Our starting design is a nanobody of 117 residues, and it sits against a helix near the N-terminus of its target, a SnoaL-like domain-containing protein from Flavobacteriales.

The target sequence is: MNLPVIILELLKAQADFDSKAYSECFSDTALVYDENEIHKGPDEIMKWNEKTNKMYQTQLEVLEFATSNTTNILTTKGTGTFEGSPIVLKYHFELKDGKINSLKITA

The starting nanobody is: QVQLVESGGGLVQSGDSLRLSCTASGRIKRFLIMGWYRQAPGKRRELVADINFLGNTNYADSVKGRFTISRDNTKDTVYLQMNSLKPEDTAVYYCNALYGSSGEQYWGKGTQVTVSS

Co-folded model of the target and the binder:
């Protein structure tokens, strides 16, 4: 399983709960779609990740990585303090110029 | 400042085993990818094996089934178990570590492995 380096860096940032490093993986115009909310750009993404890290302390185990046309889908098992843990989460990435341009998280 | 320190090289006979280790010291921790490259006289440096912080590995075709890479993230140490060594494995082996997506790479000074027939 060969992950793009930027996705590997995102996973390291999440494992460290390092929201600054997490946000730096995204392009200036990136969008994150999570729980029917949209977070626009690195500053909002950082604040969202910081809040969810504090709330849930989510750890991710990579189960599968697949590519289809322009979409990269990372399937994970997320473990945290949220109700229903552990849960399978799918990370749908669009990558541009070595950065994440779009991320959608689905259950 | 990051230093990569290799150990475990030496002179061995064909069919023998060696284990290389490489430890990163300094302020930078938890590298994304650590690995080994080798360079024989008159040849270009080539990837032997690498391993990311999740444990996923890559091997050169020439070493698959004979070499095993492993890593201890708590010690920032990478190991290369080299079994069934052949004279063509003779080279200087260099430790390599990649810190971030911006391409920050660090190299060790290398350790000599010589396999005699």
């Amino acid at each position: 399983m060969n992950l793009p380096v930027i996705i590997l860096e995102l996973l390291k940032a999440q494992a460290d709960f390092d929201s600054k490093a997490y946000s730096e993986c995204f392009s200036d115009t990136a969008l994150v779609y999570d729980e029917n909310e949209i977070h626009k750009g690195p500053d909002e993404i950082m604040k969202w990740n910081e809040k969810t890290n504090k709330m849930y302390q989510t750890q991710l185990e990579v189960l599968e990585f697949a590519t289809s046309n322009t979409t990269n889908i990372l399937t994970t098992k997320g473990t945290g303090t949220f109700e229903g843990s552990p849960i399978v989460l799918k990370y749908h990435f669009e990558l541009k110029d070595g950065k994440i341009n779009s991320l959608k998280i689905t259950a | 400042q990051v230093q990569l320190v290799e150990s475990g090289g030496g002179l061995v006979q064909s069919g023998d085993s060696l284990r290389l280790s490489c430890t990163a010291s300094g302020r930078i921790k938890r590298f994304l990818i650590m690995g080994w490259y080798r360079q024989a006289p008159g040849k270009r440096r080539e990837l032997v094996a690498d391993i990311n912080f999740l444990g996923n590995t890559n091997y050169a075709d020439s070493v698959k089934g004979r070499f095993t890479i492993s890593r201890d993230n708590t010690k920032d140490t990478v190991y290369l178990q080299m079994n069934s060594l052949k004279p063509e494995d003779t080279a200087v082996y260099y430790c390599n570590a990649l810190y971030g997506s911006s391409g920050e790479q660090y190299w060790g000074k290398g350790t000599q492995v010589t396999v005699s027939s």

All the structures and binding changes we discuss come from computation, with nothing measured. Numbering runs sequentially along each chain, without an antibody scheme.

From CDR1, Arg30 lies against target Lys12 and forms a salt bridge with target Asp16, while Leu32 covers target Glu9 and Lys12. Ile33 and the CDR2 residues Asn52, Phe53 and Leu54 gather around target Leu8. Asn58 hydrogen-bonds to target Asn2, and CDR3's Ser101 to target Glu9. Mutations are always in the nanobody, and each variant is built on and compared with the best design so far, the incumbent.

We begin with p.Ile33Val, where the isoleucine rests against target Leu8. Should this mutation be adopted, the target is predicted to be held more weakly, so we keep the starting design. Valine makes no lasting contact with the target. It is just one carbon smaller, but that carbon probably provides the reach to Leu8.

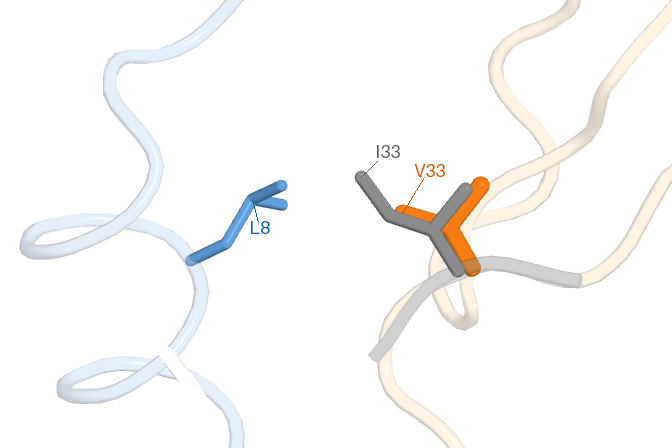
The site of p.Ile33Val beside target Leu8, with the old side chain gray, the new one orange and target residues blue. Here and below, any dashes link polar atoms that lie close in one sampled model; a bond that most other predictions lack is treated as absent in the text.

Now take p.Asn58Val + p.Gly100Glu. Asn58 has its hydrogen bond to target Asn2, and Gly100, in CDR3, grazes target Glu9. Following these mutations, the modelled complex is about equally stable, and the incumbent stays. Val58 only brushes Asn2, and Glu100 puts a negative charge near the negative Glu9. Both look unfavorable, so either they matter little or something unseen compensates.

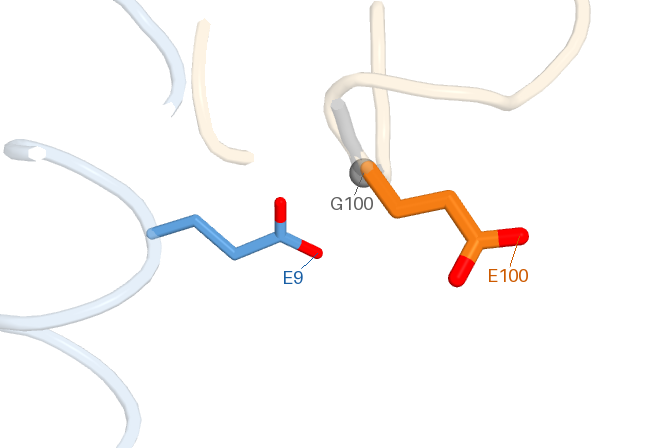
A close view of p.Gly100Glu near target Glu9.

In p.Leu32Trp + p.Phe53Gln, we replace the leucine over target Glu9 and Lys12 and the phenylalanine against target Leu8, Leu11 and Lys12. The predicted effect is a large loss of affinity, and we discard the pair. The nanobody no longer has a reliable placement. Tryptophan may crowd the helix, or glutamine may be too polar for the leucines; this variant cannot separate the two.

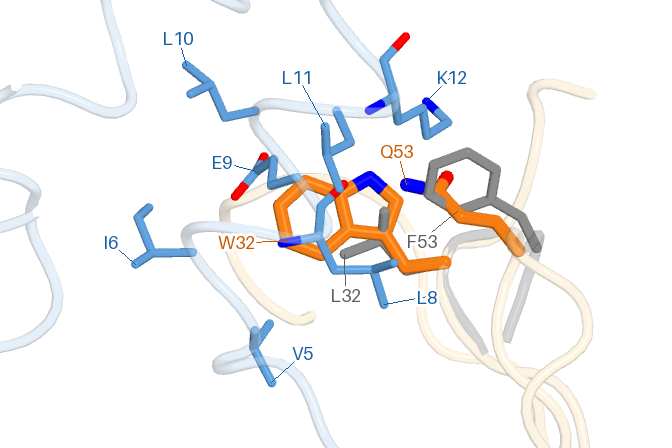
The p.Leu32Trp + p.Phe53Gln variant laid onto the earlier pose, along the target stretch from Val5 to Lys12.

Next comes p.Lys29Ser + p.Phe53Trp. Lys29, in CDR1, makes glancing contact with target Lys12, and Phe53 lies on target Leu8, Leu11 and Lys12. With these adopted, we expect the target to be held more tightly, and this becomes the incumbent. Ser29 makes a backbone hydrogen bond to Lys12. Trp53 lies against Leu11 and Lys12, extends to target Ala15 and hydrogen-bonds to the backbone of Leu8, while Arg30 loses its salt bridge to target Asp16.

Tryptophan offers a broader ring and an NH donor that phenylalanine lacks, and serine removes a positive charge from beside Lys12. Either could help, so the credit belongs to the pair.

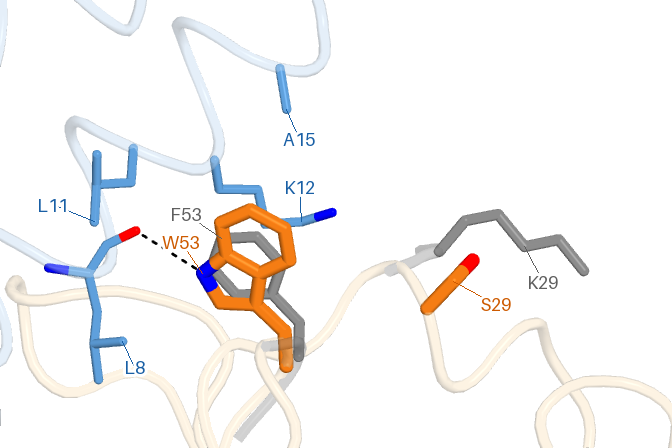
The mutations p.Lys29Ser + p.Phe53Trp among target Leu8, Leu11, Lys12 and Ala15.

With p.Leu32Ala, we trim the side chain covering target Glu9 and Lys12. Following this mutation, the complex is computed to be far less stable, so Leu32 stays. No dependable binding position emerges. Glutamate and lysine have charged tips but hydrocarbon stems, and leucine probably rests on those stems in a way a lone methyl group cannot.

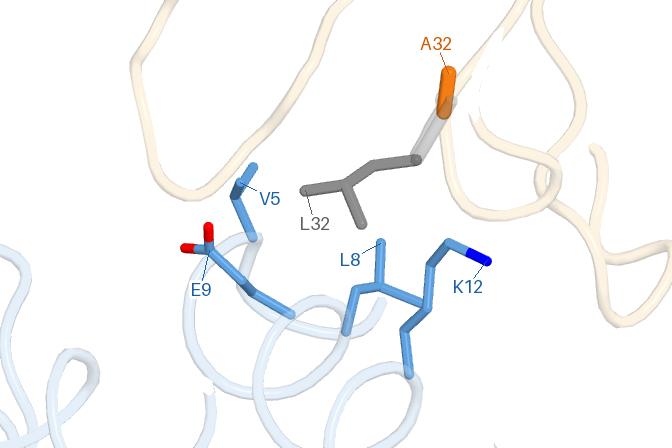
The p.Leu32Ala variant overlaid on the earlier pose, with target Val5, Leu8, Glu9 and Lys12.

Over in CDR2, p.Asn56Phe changes a residue that just skims target Met1. The prediction classes it as affinity-enhancing, and we carry it forward. Phe56 settles against target Met1, in a loop, and Val62, on a strand. Both are nonpolar, so the ring likely buries a hydrophobic patch beside the helix that the small, polar asparagine leaves largely uncovered.

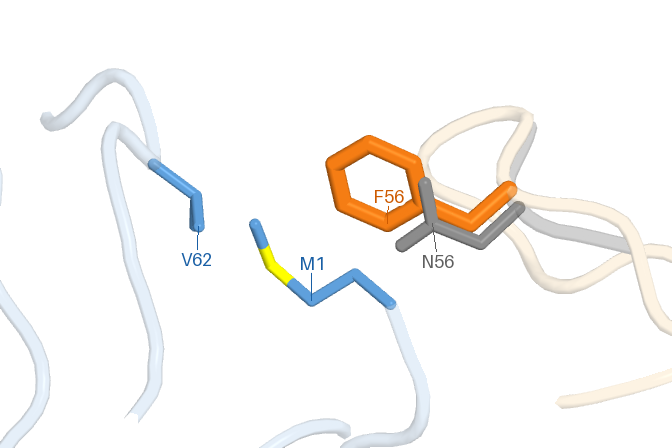
The site of p.Asn56Phe with target Met1 and Val62.

Consider p.Ser101Ala. The serine touches target Ile6 and hydrogen-bonds to target Glu9 through both backbone and side chain. If we adopt it, the target should be held about equally tightly in the model, so the incumbent stands. Ala101 loses those bonds and sits against target Val5 and Ile6. Perhaps the nonpolar contact offsets the loss, or the bonds are worth little when water can replace them.

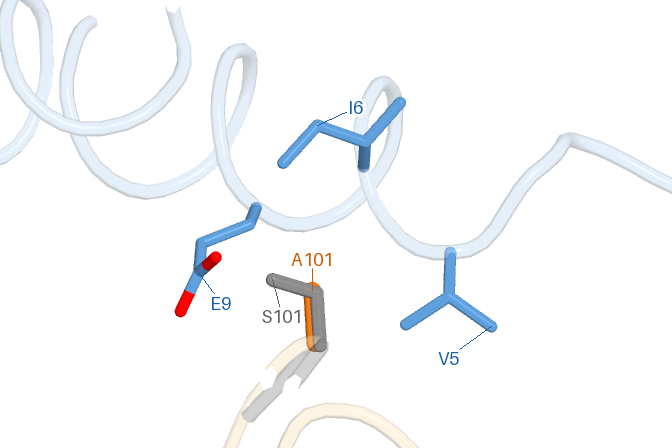
A close view of p.Ser101Ala with target Val5, Ile6 and Glu9.

The variant p.Ile33Met + p.Phe56Ile alters the isoleucine on target Leu8 and the ring on target Met1 and Val62. Following these mutations, the predicted complex is less stable, and neither is kept. Met33 scarcely reaches Leu8, while Ile56 brushes Met1 and leaves Val62. Both replacements are hydrophobic, which suggests that shape matters too, though we cannot apportion the loss.

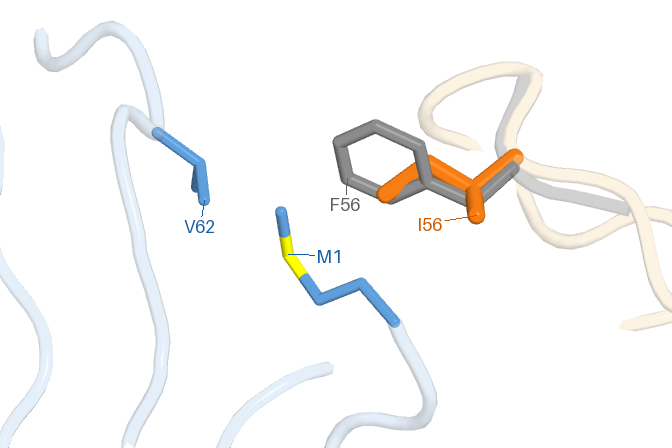
The p.Phe56Ile mutation near target Met1 and Val62.

Back in CDR3, we have p.Gly100Glu + p.Ser101Tyr. Gly100 lightly touches target Val5 and Glu9, and Ser101 has its contacts with target Ile6 and Glu9. This pair comes out as affinity-reducing in the prediction and is dropped. Glu100 forms a salt bridge with target Lys12 but also approaches the like-charged Asp16. Tyr101 lies against target Ala13 and Ala21 and hydrogen-bonds to the Ala13 backbone. These partners lie farther along the target, and they apparently do not repay the loss of the original arrangement.

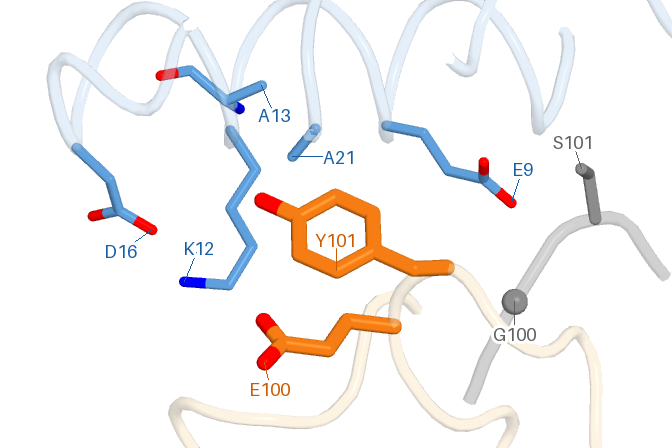
The site of p.Gly100Glu + p.Ser101Tyr, with the old binder laid onto the new pose near target Glu9, Lys12, Ala13, Asp16 and Ala21.

Our next mutation is p.Asn52Met, at a CDR2 asparagine that leans on target Leu8. Should it be adopted, the target is predicted to be held far more weakly, so we retain Asn52. Methionine still meets Leu8 and adds target Asn2, so the contacts do not explain the drop. The longer side chain may fit poorly, or asparagine may help shape its own loop.

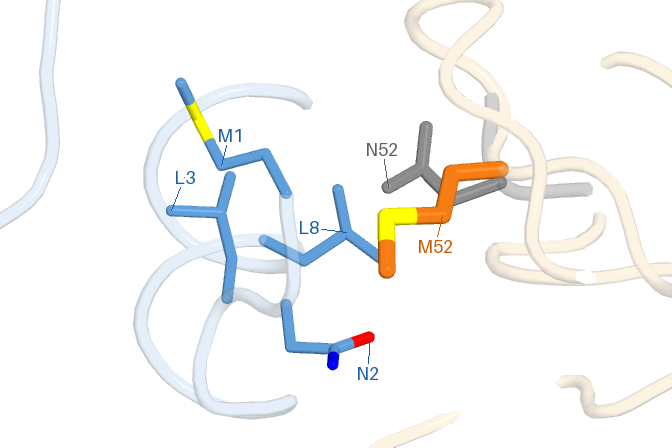
The site of p.Asn52Met with target Met1, Asn2, Leu3 and Leu8.

With p.Ile33Glu, we return to the isoleucine against target Leu8. After this mutation, the modelled complex is less stable, and Ile33 remains. Glutamate does reach Leu8, but it brings a charge to a nonpolar neighbor, which probably costs it favorable contact with water. Taken with valine, this suggests the position needs both reach and hydrophobicity.

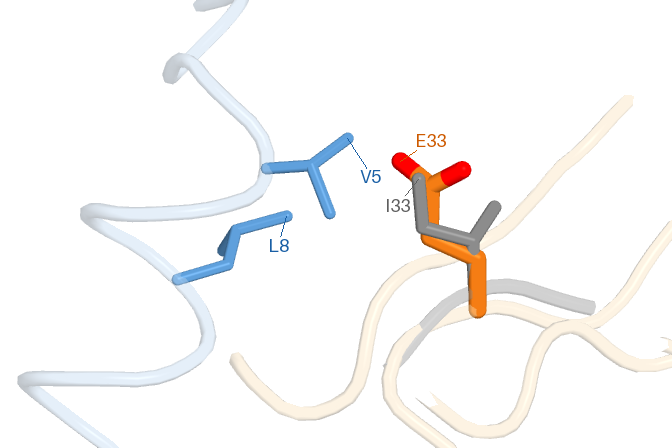
A close view of p.Ile33Glu beside target Val5 and Leu8.

Now p.Gly100Asn, on its own, replaces the glycine that grazes target Val5 and Glu9. The computed verdict is affinity-enhancing, and we have a new incumbent. Asn100 makes only a faint contact with Glu9, so the interface offers no clear explanation. One possibility is that asparagine steadies the loop while tolerating backbone shapes that glycine favors.

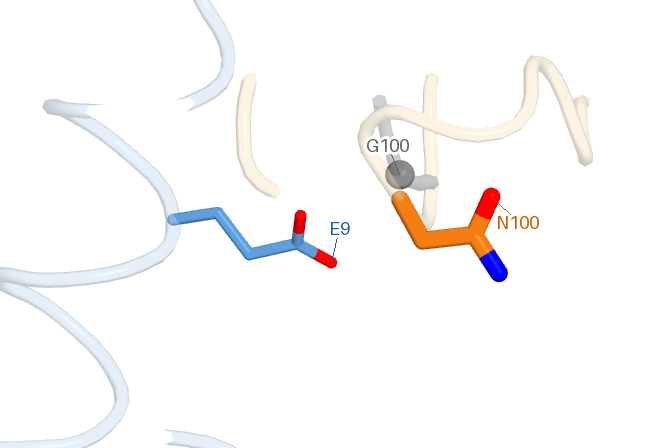
The p.Gly100Asn mutation next to target Glu9.

Further along CDR3, p.Ser102Arg changes a residue with no persistent target contact. Were we to adopt it, the predicted grip would be about the same, so we keep the serine. Arg102 only just reaches target Glu9. The charges are complementary, but such a fleeting, probably exposed encounter seems to add little.

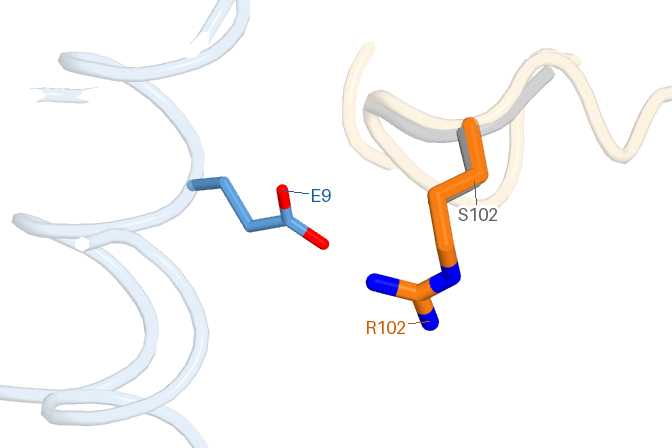
The site of p.Ser102Arg near target Glu9.

Take p.Trp53Gln. The tryptophan spans target Leu8, Leu11, Lys12 and Ala15 and hydrogen-bonds to the Leu8 backbone. Following this mutation, the complex is predicted to be far less stable, and Trp53 stays. We lose any trustworthy pose, as we did when Gln53 accompanied Trp32, and here glutamine alone is enough. It can donate a hydrogen bond too, so the missing ingredient is likely the broad aromatic surface that phenylalanine and tryptophan share.

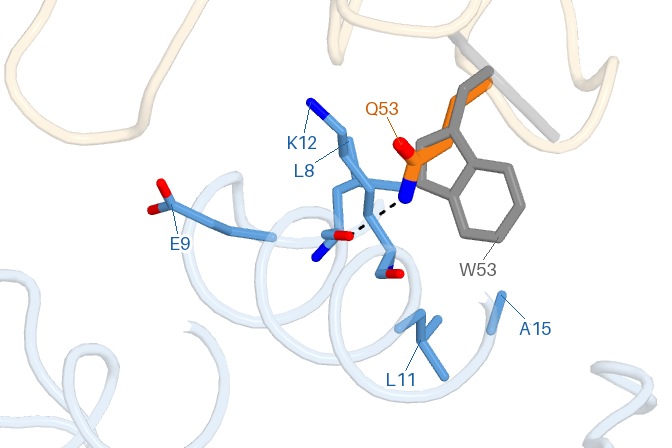
A close view of p.Trp53Gln with target Leu8, Glu9, Leu11, Lys12 and Ala15.

In p.Phe56Tyr + p.Asn100Leu, we change the ring on target Met1 and Val62 and the asparagine skimming target Glu9. The prediction marks this as strongly affinity-reducing, and we set it aside. The nanobody shifts: Tyr56 now lies against target Glu37 and His39, hydrogen-bonding to the histidine, while Leu100 grazes target Glu35. The added hydroxyl may suit the nonpolar patch poorly, or leucine may disturb CDR3; we cannot tell which drives the move.

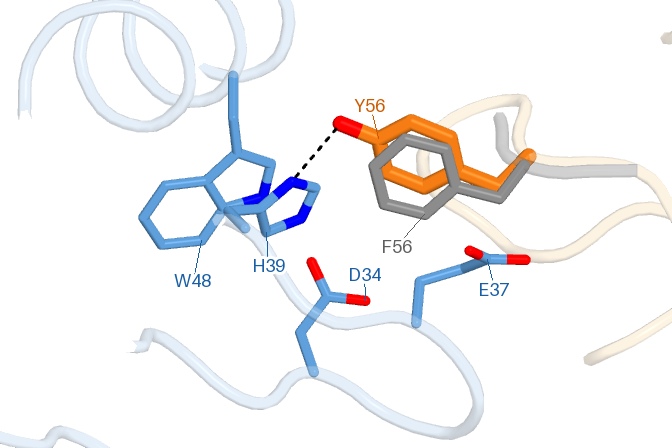
The p.Phe56Tyr mutation, with the old binder laid onto the new pose near target Asp34, Glu37, His39 and Trp48.

Then there is p.Asn58Phe + p.Leu98Tyr. In the incumbent, Asn58 only brushes target Asn2, and Leu98, in CDR3, sits against target Val5. Should both be adopted, we expect a far weaker hold on the target, so the incumbent continues. Phe58 finds no stable partner, and Tyr98 still meets Val5. Neither ring gains a new partner, and either might bring awkward bulk.

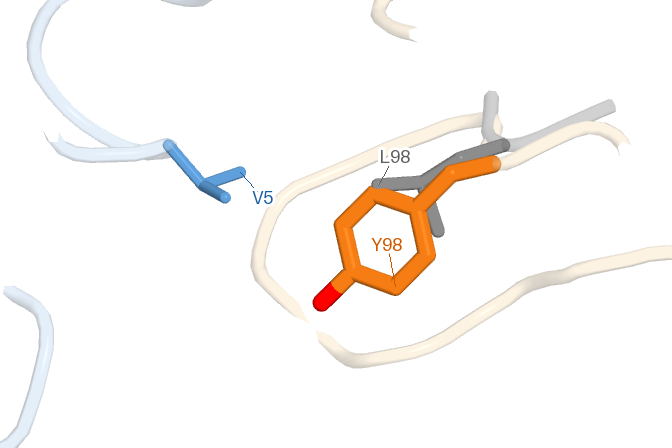
The site of p.Leu98Tyr beside target Val5.

The variant p.Leu32Tyr + p.Ser101His replaces the leucine over target Glu9 and Lys12 and the serine engaging target Ile6 and Glu9. Following these mutations, the computed complex is much less stable, and we reject them. Yet Tyr32 adds target Val5 and Leu8, His101 keeps the Glu9 hydrogen bonds and adds target Val5 and Lys99, and Phe56 picks up target Leu3. The contacts do not account for the loss, though two larger residues could be straining the fit. Touching more of the target does not guarantee better predicted binding.

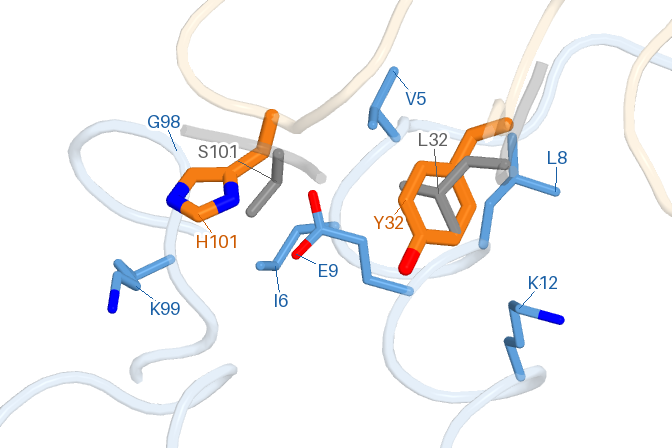
The mutations p.Leu32Tyr + p.Ser101His with target Val5, Ile6, Leu8, Glu9, Lys12 and Lys99.

Now we look at p.Leu98Tyr alone, replacing the leucine against target Val5. It is predicted to reduce affinity sharply, so Leu98 stays. Tyrosine still contacts Val5, so the likely trouble is accommodating a larger, rigid ring with a polar tip. This mutation could account for the earlier loss alongside Phe58, whose own effect remains unknown.

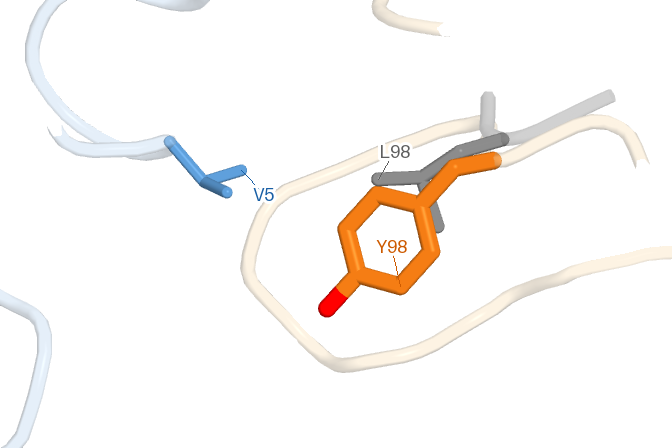
The single mutation p.Leu98Tyr against target Val5.

That leaves p.Lys29Ser + p.Phe53Trp + p.Asn56Phe + p.Gly100Asn as our best design overall. Its interface is modelled with confidence, and its predicted binding is far better than the start's.

Its sequence is: QVQLVESGGGLVQSGDSLRLSCTASGRISRFLIMGWYRQAPGKRRELVADINWLGFTNYADSVKGRFTISRDNTKDTVYLQMNSLKPEDTAVYYCNALYNSSGEQYWGKGTQVTVSS

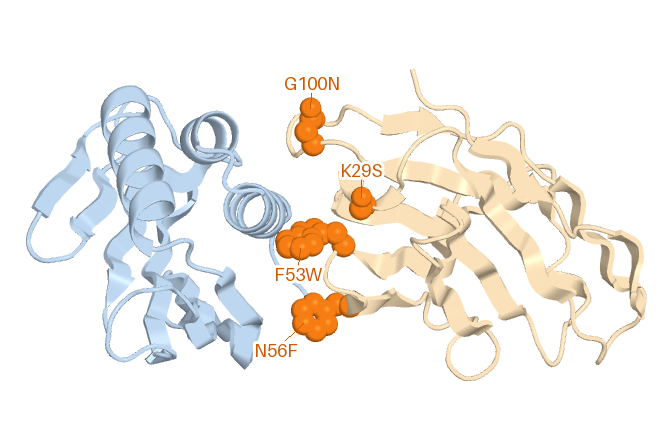
The whole final complex, with the target pale blue, the binder pale orange and side chains that differ from the start as orange spheres.

So what does this target want? The predictions favor close, largely nonpolar coverage of its helix from Val5 to Ala15. On the nanobody, that means an aromatic residue at 53, with tryptophan in the best design, leucine at 32 over the stems of target Glu9 and Lys12, isoleucine at 33 and compact asparagine at 52 against target Leu8, and leucine at 98 against target Val5. Phenylalanine at 56 extends the interface to target Met1 and Val62.

Around that core, the predictions favor serine at 29, tested only alongside Trp53, asparagine at 100, and a small residue at 101, where serine and alanine fare alike. They argue against shrinking 32 or 33, putting a charge at 33 or glutamine at 53, and introducing methionine at 52 or tyrosine at 98. Variants with rings at 32 or 101 also fare worse, although always with a second mutation, and added charges in CDR3 bring no predicted gain.